# Fitting a minibinder's sheet against the helices of an ABM domain

How does a protein grip a surface with so few large side chains to hold? The site on this target, an ABM domain-containing protein from Gordonia, is mostly helical and rich in alanine and valine, with charged residues among them. A binder must cover the nonpolar patches while leaving the charges either paired or in water. Every structure here is a model, so every effect on binding is a prediction rather than a measurement.

Target sequence: MNENEIVMIATFPNIPEENVAAFTAAVAESLDAVRTEKGNLQYDWFMDDDRSRCVVLERYRDAAAVVEHVGNVAEVLPRLAQLGGGVEIDVLGTLPADLHAALESRVRAIHGLVAGK

Starting binder: EEFRYGNDEAARRIYEKVKELIRIVDIEDFKRAVEELGEELEREYGEDGRFKYSKLDDLYLFKLGDLVFMLLEYDGRARAWVIQDGKLYEIR

The two are predicted to dock like this:
């Protein structure tokens, strides 16, 4: 992982059965919204077997790519969170201070890069 | 570095209203005013999906086309930012 890269692991911890169809449709909207993000290096959605919990693995070239992503999903992300029991974000890498402040209540943990190949 | 809204009159209006909101000292008054502005803006600019007001917990989001305004209370103070062209600008 490059020093400038940022990984975000977003968790939607509780998708009630009645919300699964709407949640899945919003996932498709999210993928459409990010199609033009050249700095979005990975954007993969994972669900558990009973589709009650979703984890998203996101990798960005740098902090500017994260800012662009936040702008692009500003409409759909609140809906996903409402459908999926909130959203919890873990960050690997470094968020600039102003971006960290703007996302404060959703960021559960940040771990900086200490070594890599 | 400063946000520039050019000749977009709706963006200018929203930017100036957000600047007024973040001067509100009482946080509950701030939150109420943000919600009222969000609803007002949806009535005024929501036609054809041009504007959308959203809320993620305590984070208020105003999306006007490609612009995203973010407003919140942080450490007892009202703060706001705008995202334009992949850049984040704090509104003061």
């Amino acid at each position: 992982m490059n020093e400038n890269e940022i990984v975000m692991i977003a968790t939607f911890p509780n998708i009630p059965e009645e919300n699964v169809a709407a949640f899945t449709a919003a996932v498709a909207e999210s993928l459409d919204a990010v199609r033009t993000e050249k700095g979005n290096l990975q954007y993969d959605w994972f669900m558990d077997d009973d589709r009650s919990r979703c984890v998203v693995l996101e990798r960005y070239r740098d902090a500017a790519a994260v800012v662009e992503h936040v702008g692009n999903v500003a409409e759909v992300l609140p809906r996903l969170a409402q459908l999926g029991g909130g959203v919890e974000i873990d960050v690997l890498g470094t968020l600039p201070a102003d971006l960290h402040a703007a996302l404060e209540s959703r960021v559960r943990a940040i771990h900086g890069l200490v070594a890599g190949k | 570095e400063e946000f520039r809204y050019g000749n977009d009159e709706a963006a200018r209006r929203i930017y100036e209203k957000v600047k007024e909101l973040i001067r509100i000292v009482d946080i509950e008054d701030f939150k109420r005013a943000v919600e009222e502005l969000g609803e007002e803006l949806e009535r005024e600019y929501g036609e054809d999906g041009r504007f959308k007001y959203s809320k993620l917990d305590d984070l208020y989001l105003f999306k006007l086309g490609d612009l995203v305004f973010m407003l919140l209370e942080y450490d007892g103070r009202a703060r706001a930012w705008v995202i334009q062209d992949g850049k984040l600008y704090e509104i003061r």

The 92-residue binder meets the site with its β-strands and their connecting loops. Each step mutates the template, the best design so far, and is compared with it. Mutations always refer to the binder and are carried forward only when the variant ranks higher.

## The middle strands

Step 1 is L61→I + Y74→H. Binder L61, on the second strand, rests against target A74 and P78, while binder Y74, on the third, lies against target E104. The modelled interface improves, and this variant becomes the template. H74 keeps the contact with E104 and adds a hydrogen bond, plausibly because its shorter ring places a donor within reach of the carboxylate. I61 only grazes its partners, and binder M70 and L72 loosen against target A102. This step alone cannot assign the credit to either mutation.

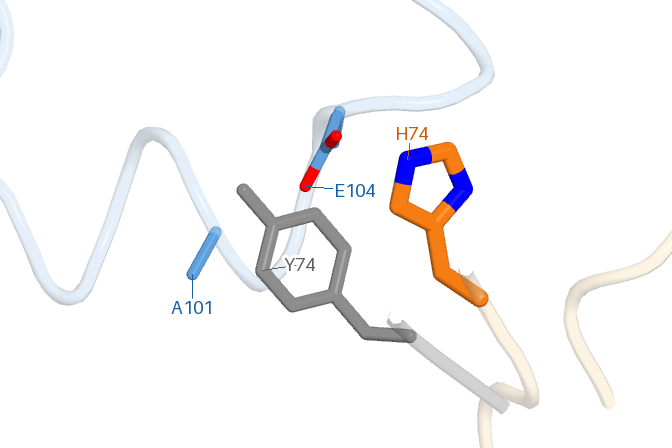
Y74→H near target A101 and E104, with the old side chain in gray, the new one in orange and target residues in blue. The close-ups each come from a single predicted structure, whose polar contacts are dashed; the discussion ignores those that don't recur across predictions.

Step 2 tries L72→F + K87→L. Binder L72 just reaches target A101, and binder K87, on the fifth strand, brushes target V67. The variant ranks far lower. The binder shifts, leaving F72 skimming target D98 and L87 without a steady partner. New polar contacts form with target E75 and S105, but binder S54 loses its packing on target P78, and binder L56 on target R106. The bulkier ring may force the shift, though either mutation could be responsible.

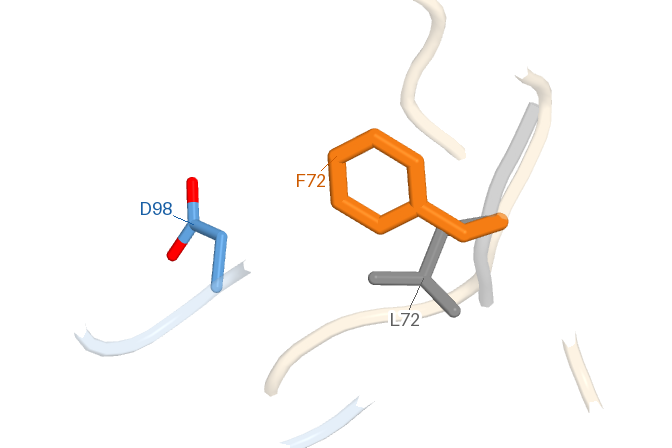
L72→F near target D98, with the old binder laid onto the new pose.

## Around target P78 and its helix

Step 3 combines L56→I + I61→T. Binder L56, on the first strand, nestles among target L77, P78, V87 and R106 and makes a backbone hydrogen bond to R106; binder I61 lightly touches target A74 and P78. By the model, this variant is far less likely to bind, and it has no reliable placement on the target. Isoleucine branches closer to the backbone than leucine and may fit poorly, while threonine brings a hydroxyl to a nonpolar patch.

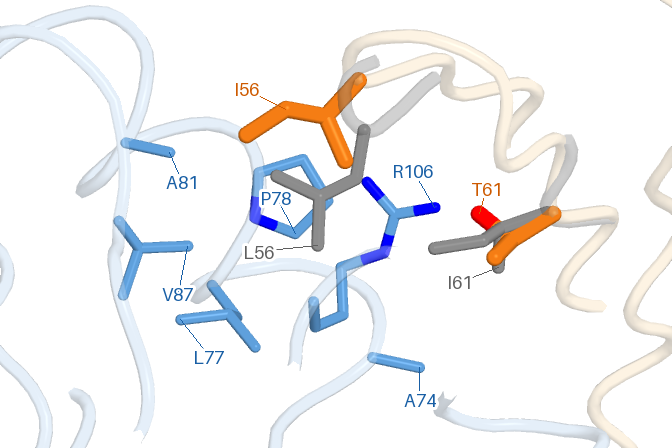
L56→I + I61→T laid onto the template's pose, with target A74, L77, P78, A81, V87 and R106.

Step 4 makes the single mutation S54→R, where the binder's serine sits against target P78. The modelled interface deteriorates sharply. No trustworthy arrangement of the chains emerges, probably because a long, charged side chain cannot fit where the strand passes close to the proline ring.

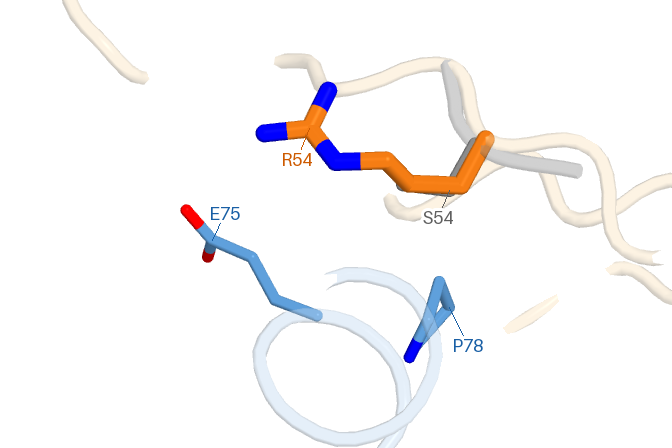
S54→R laid onto the template's pose, beside target E75 and P78.

In step 5, K63→E + V68→A, the binder's lysine lies along target E75 and its valine covers target G71 and A74. The result is far inferior by the score, with the binder's position left uncertain. Both mutations are plausible causes: glutamate puts like charges together, and alanine withdraws bulk from a stretch of helix that has little of its own.

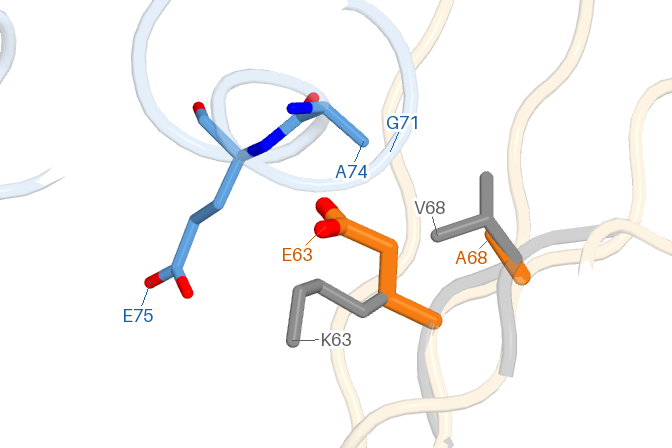
K63→E + V68→A laid onto the template's pose, with target G71, A74 and E75.

Step 6 pairs S54→Q + I83→M. Binder S54 contacts target P78, and binder I83, on the fourth strand, presses on target V67, V70 and G71. This pair is predicted to destabilize the complex severely, and the model settles on no convincing pose. Glutamine, like arginine, may be too large for position 54, but exchanging a compact isoleucine for a flexible methionine could also cost packing.

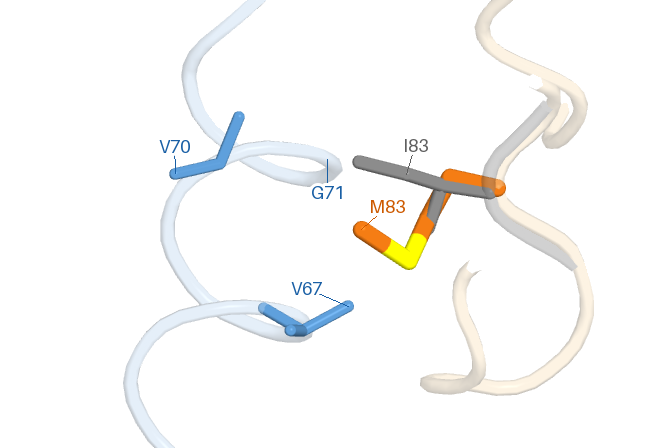
I83→M laid onto the template's pose, against target V67, V70 and G71.

## The first hairpin and target R106

Step 7 introduces K52→R + D58→N. Binder K52 leans on target E75, while binder D58, in the loop after the first strand, hydrogen-bonds to target S105 and forms a salt bridge with R106. The variant falls far down the ranking and cannot be placed with confidence. Both mutations look conservative, yet asparagine removes a negative charge and arginine needs more room than lysine. Their effects cannot be separated here.

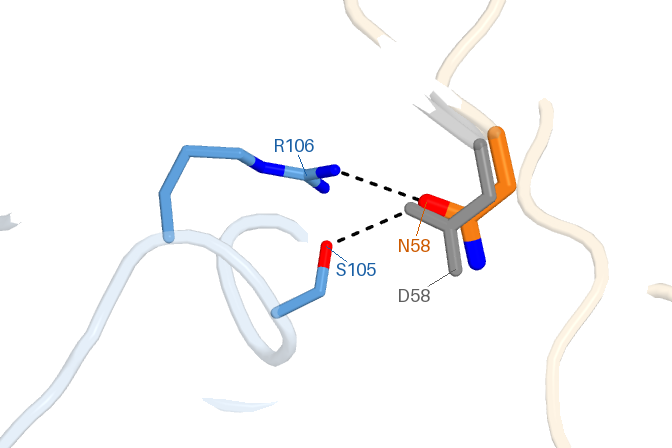
D58→N near target S105 and R106.

Step 8, L56→V + D57→E, alters the binder's leucine among target L77, P78, V87 and R106, together with the neighboring aspartate that pairs with R106. Predicted binding becomes much less likely, with no dependable pose. Valine may be too short to fill the leucine's space, and glutamate, although still acidic, holds its charge farther from the loop.

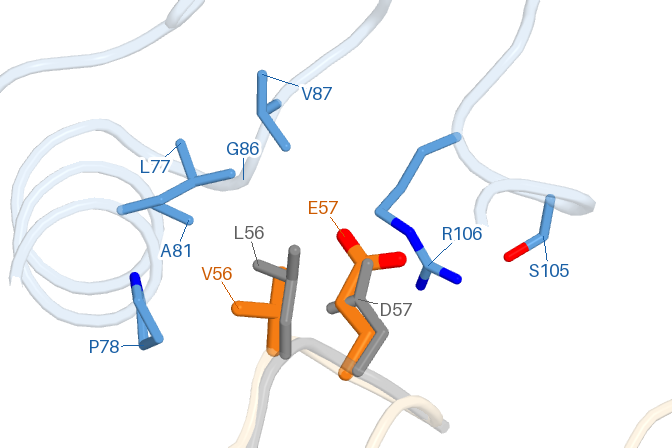
L56→V + D57→E with target L77, P78, A81, G86, V87, S105 and R106.

Step 9 tests L56→E + K63→R, replacing the same leucine and the binder's lysine beside target E75. The score marks this design as greatly inferior, and its docking is unresolved. A carboxylate might seem a good partner for target R106, but it would probably have to shed water among L77, P78 and V87. Every replacement of L56 has come with a second mutation, so the case for leucine is suggestive rather than isolated.

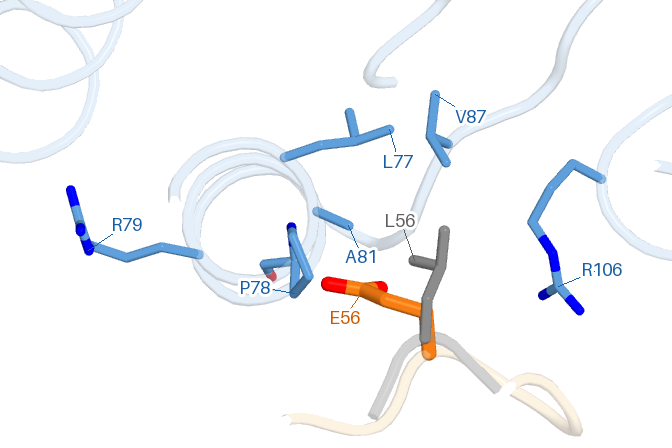
L56→E laid onto the template's pose, among target L77, P78, R79, A81, V87 and R106.

## The sheet face and its edges

Step 10 is M70→I + W81→L. Binder M70 makes glancing contact with target V70 and A102, and binder W81 spreads over target A101 and A102. The modelled interface deteriorates badly, leaving no credible pose. A broad indole ring can cover adjacent alanines in a way that leucine cannot, which is a likely explanation, although the isoleucine may contribute.

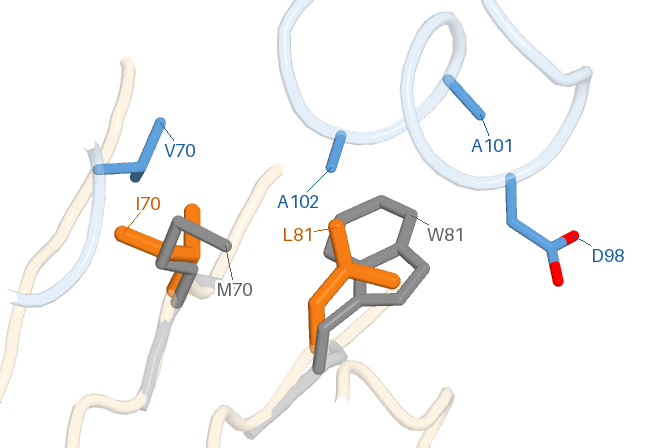
M70→I + W81→L laid onto the template's pose, with target V70, D98, A101 and A102.

Step 11 trims a first-strand residue with K55→A; the binder's lysine only brushes target P78. The variant ranks lower. Alanine retains the same faint contact, so the interface does not explain the loss. An effect on the binder's own strand is possible, since alanine is a weak sheet former.

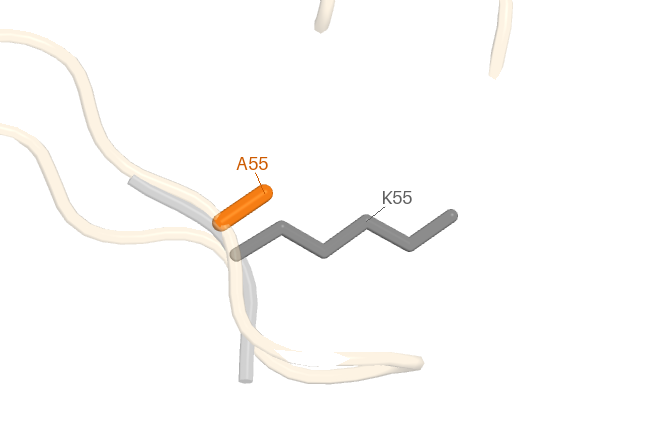
K55→A, with no target residue close enough to be drawn.

Step 12 adds a methyl group with G86→A, in a binder loop that hovers by target A64, V67 and E68. The ranking is essentially unchanged, and the template stays. A86 now rests on E68, and binder D57 gains packing against target R106. The loop evidently has room for a methyl, but extra contact need not mean better predicted binding.

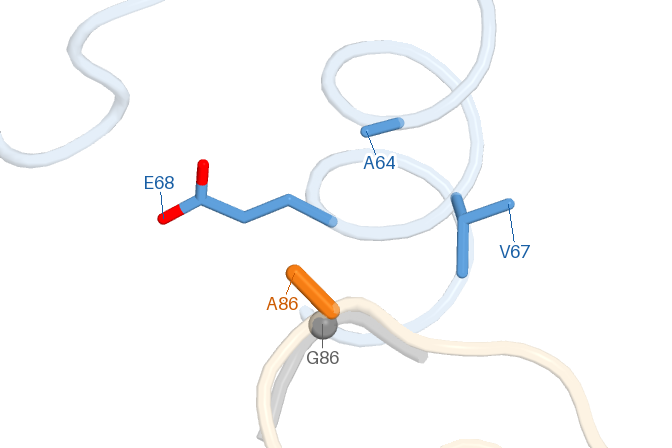
G86→A beside target A64, V67 and E68.

Step 13 reverses a charge with D57→K, at a binder aspartate that forms a salt bridge with target R106. The mutation is predicted to destabilize the complex strongly, and the model finds no secure position for the binder. Repulsion between lysine and arginine is the simplest reading, though a disturbed loop shape is also possible.

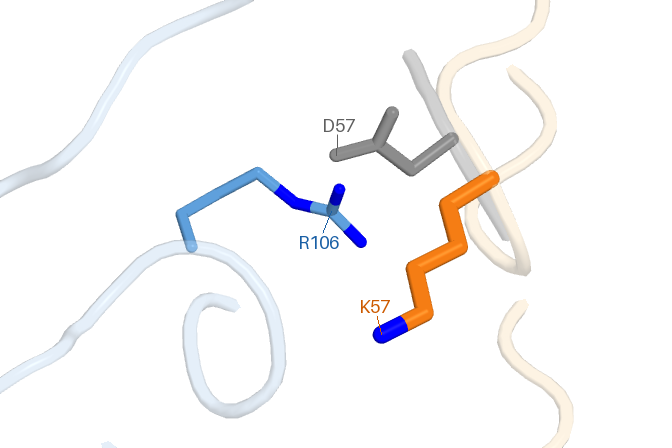
D57→K laid onto the template's pose, facing target R106.

Step 14 combines K63→E + G86→Q. Binder K63 runs alongside target E75, and binder G86 sits at the fringe of target A64, V67 and E68. The design ranks much lower and lacks a believable pose. Glutamate again faces glutamate, but glutamine could also crowd a loop that tolerates alanine. Since the variant with arginine at 63 also fares poorly, and each carries another mutation, charge remains only a candidate explanation.

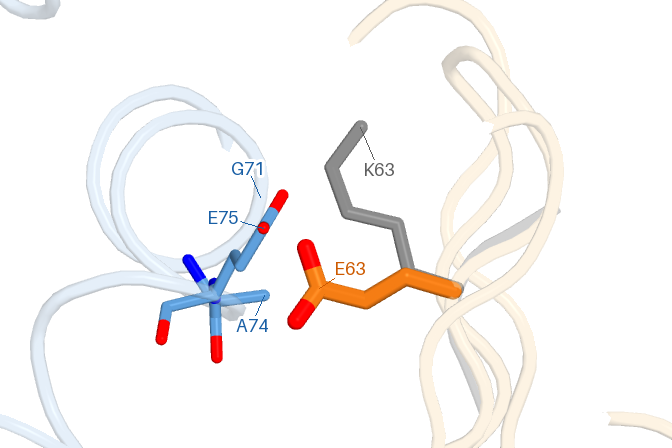
K63→E laid onto the template's pose, near target G71, A74 and E75.

Step 15 changes only V68→Q, on the binder's third strand directly over target G71 and A74. Binding is far less likely by the model, which no longer seats the binder reliably. Glutamine is longer and polar, and this patch offers its amide little to bond with. Taken with the earlier alanine variant, this suggests a need for a nonpolar group of about valine's size.

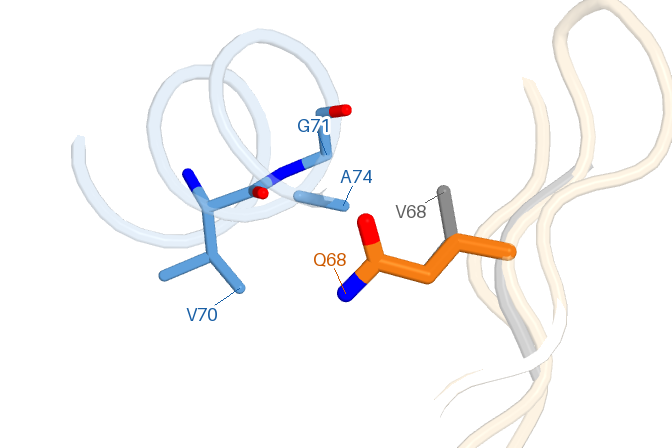
V68→Q laid onto the template's pose, over target V70, G71 and A74.

## The second strand and the loop before it

Step 16 tries L59→F + K87→R. Binder L59, on the second strand, is in marginal contact with target A102 and R106, as binder K87 is with target V67. The score finds the variant about equal to the template, which is retained. F59 lies against R106, and R87 remains peripheral. Meanwhile binder L56 loses its packing on target L77 and binder D58 its hydrogen bond to target S105, so gains and losses may cancel.

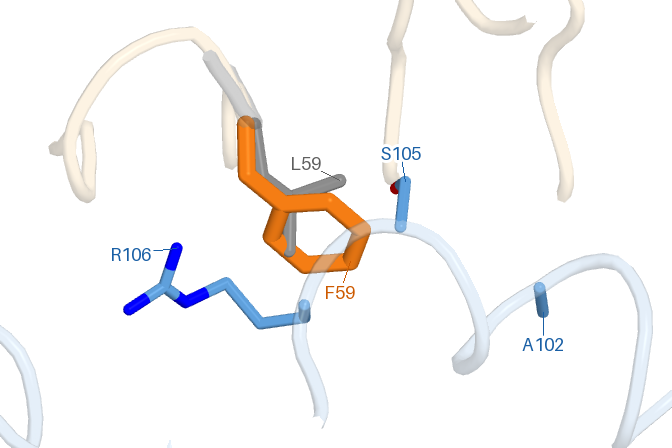
L59→F near target A102, S105 and R106.

Step 17 is D58→Y, replacing the binder aspartate that engages both target S105 and R106. The modelled interface deteriorates steeply, with no well-defined pose remaining. Tyrosine brings a large ring into the loop and, like the asparagine tried earlier, lacks a negative charge. The two results together suggest that a small acid suits this position.

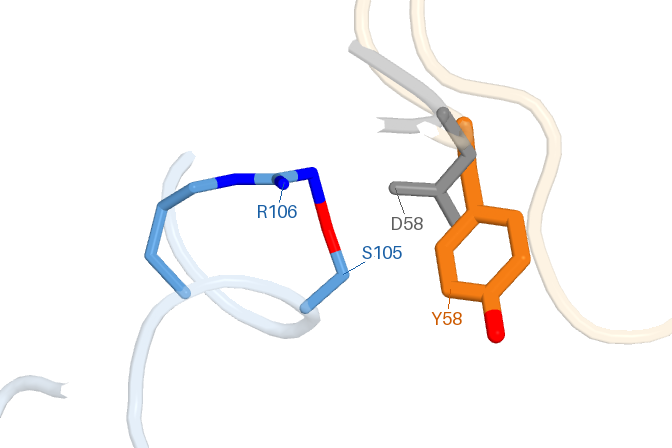
D58→Y laid onto the template's pose, beside target S105 and R106.

Step 18 restores a starting residue with I61→L; the binder's isoleucine is only loosely in touch with target A74 and P78. The ranking holds about level, so I61 stays. Leucine packs against P78, binder M70 regains target A102, and binder R79 and W81 engage target D98 through a salt bridge and packing, respectively. Because this reversal makes so little difference, Y74→H probably accounts for the gain in step 1.

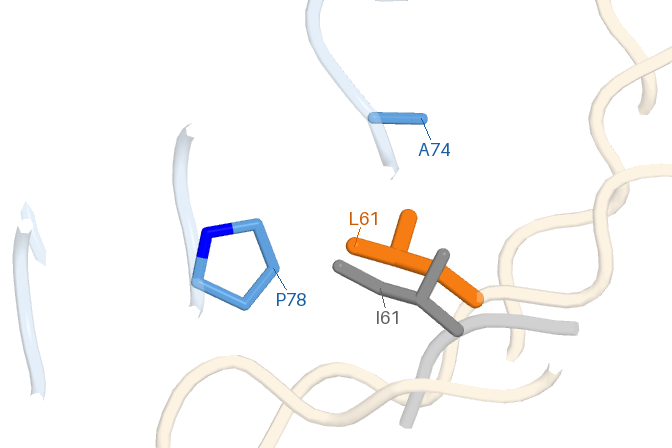
I61→L next to target A74 and P78.

Step 19 makes L59→Q, at the binder leucine that skims target A102 and R106. This mutation is predicted to stabilize the complex, and it is carried forward. Q59 hydrogen-bonds to the backbone of A102 and to R106, while binder L88 gains packing on A102. An amide can both donate and accept hydrogen bonds, so it probably satisfies polar groups that leucine and phenylalanine cannot. Binder D57 loses its salt bridge to R106 and binder D58 its bond to target S105, so those particular contacts appear replaceable.

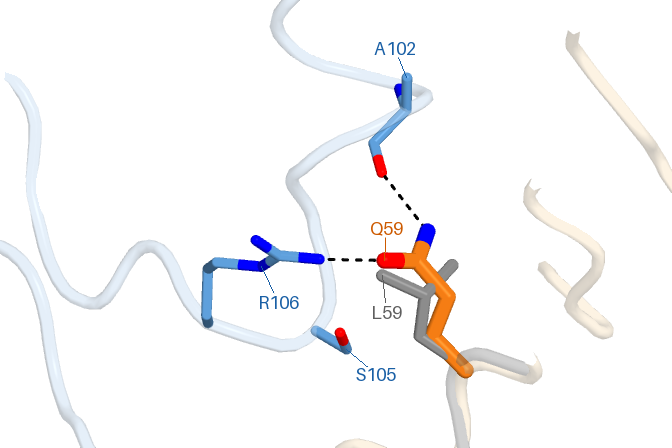
L59→Q with target A102, S105 and R106.

## What this target wants from a binder

The best design carries L59→Q + L61→I + Y74→H. It ranks far above the starting binder, and its interface is predicted with confidence.

Final binder: EEFRYGNDEAARRIYEKVKELIRIVDIEDFKRAVEELGEELEREYGEDGRFKYSKLDDQYIFKLGDLVFMLLEHDGRARAWVIQDGKLYEIR

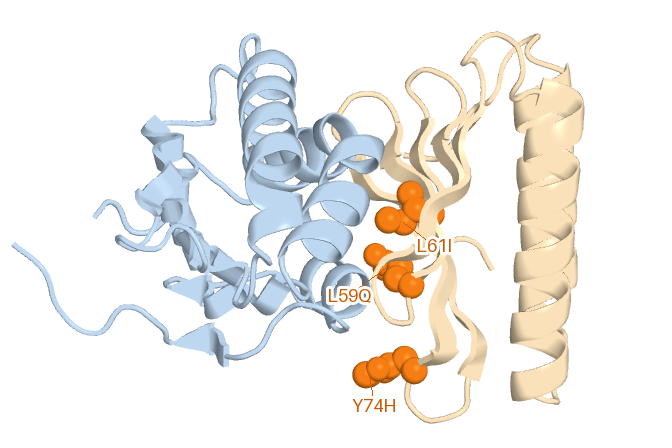
The whole final complex, with the target in pale blue, the binder in pale orange and the side chains that differ from the start as orange spheres.

The predictions favor closely fitted nonpolar side chains over the target's helices. Binder L56 sits among target L77, P78, V87 and R106, and binder V68 covers target G71 and A74. Binder I83 meets target V67, V70 and G71, binder W81 spans target A101 and A102, and binder L88 contacts target V67, D98, L99 and A102. Of these, only V68 is tested alone, and L88 is never mutated. Binder position 54 appears to need a small residue against target P78, whereas 61 accepts leucine or isoleucine.

At the polar margin, the models favor glutamine at binder position 59, bonding to target R106 and the A102 backbone. They probably also favor histidine at 74, which still packs against target E104 in the final model, although its hydrogen bond is no longer evident. Binder K52 lies along target E75. Aspartates at binder 57 and 58 and lysines at 55 and 63 are best retained, as no variant replacing them matches its template.

The predictions argue against long side chains at binder position 54, a polar amide at 68, a positive charge at 57 and a bulky ring at 58. Paired mutations also caution against reshaping binder L56, shrinking binder W81 or placing an acid opposite target E75. Added contact alone brings little: this site appears to reward side chains that match their partners in both size and polarity.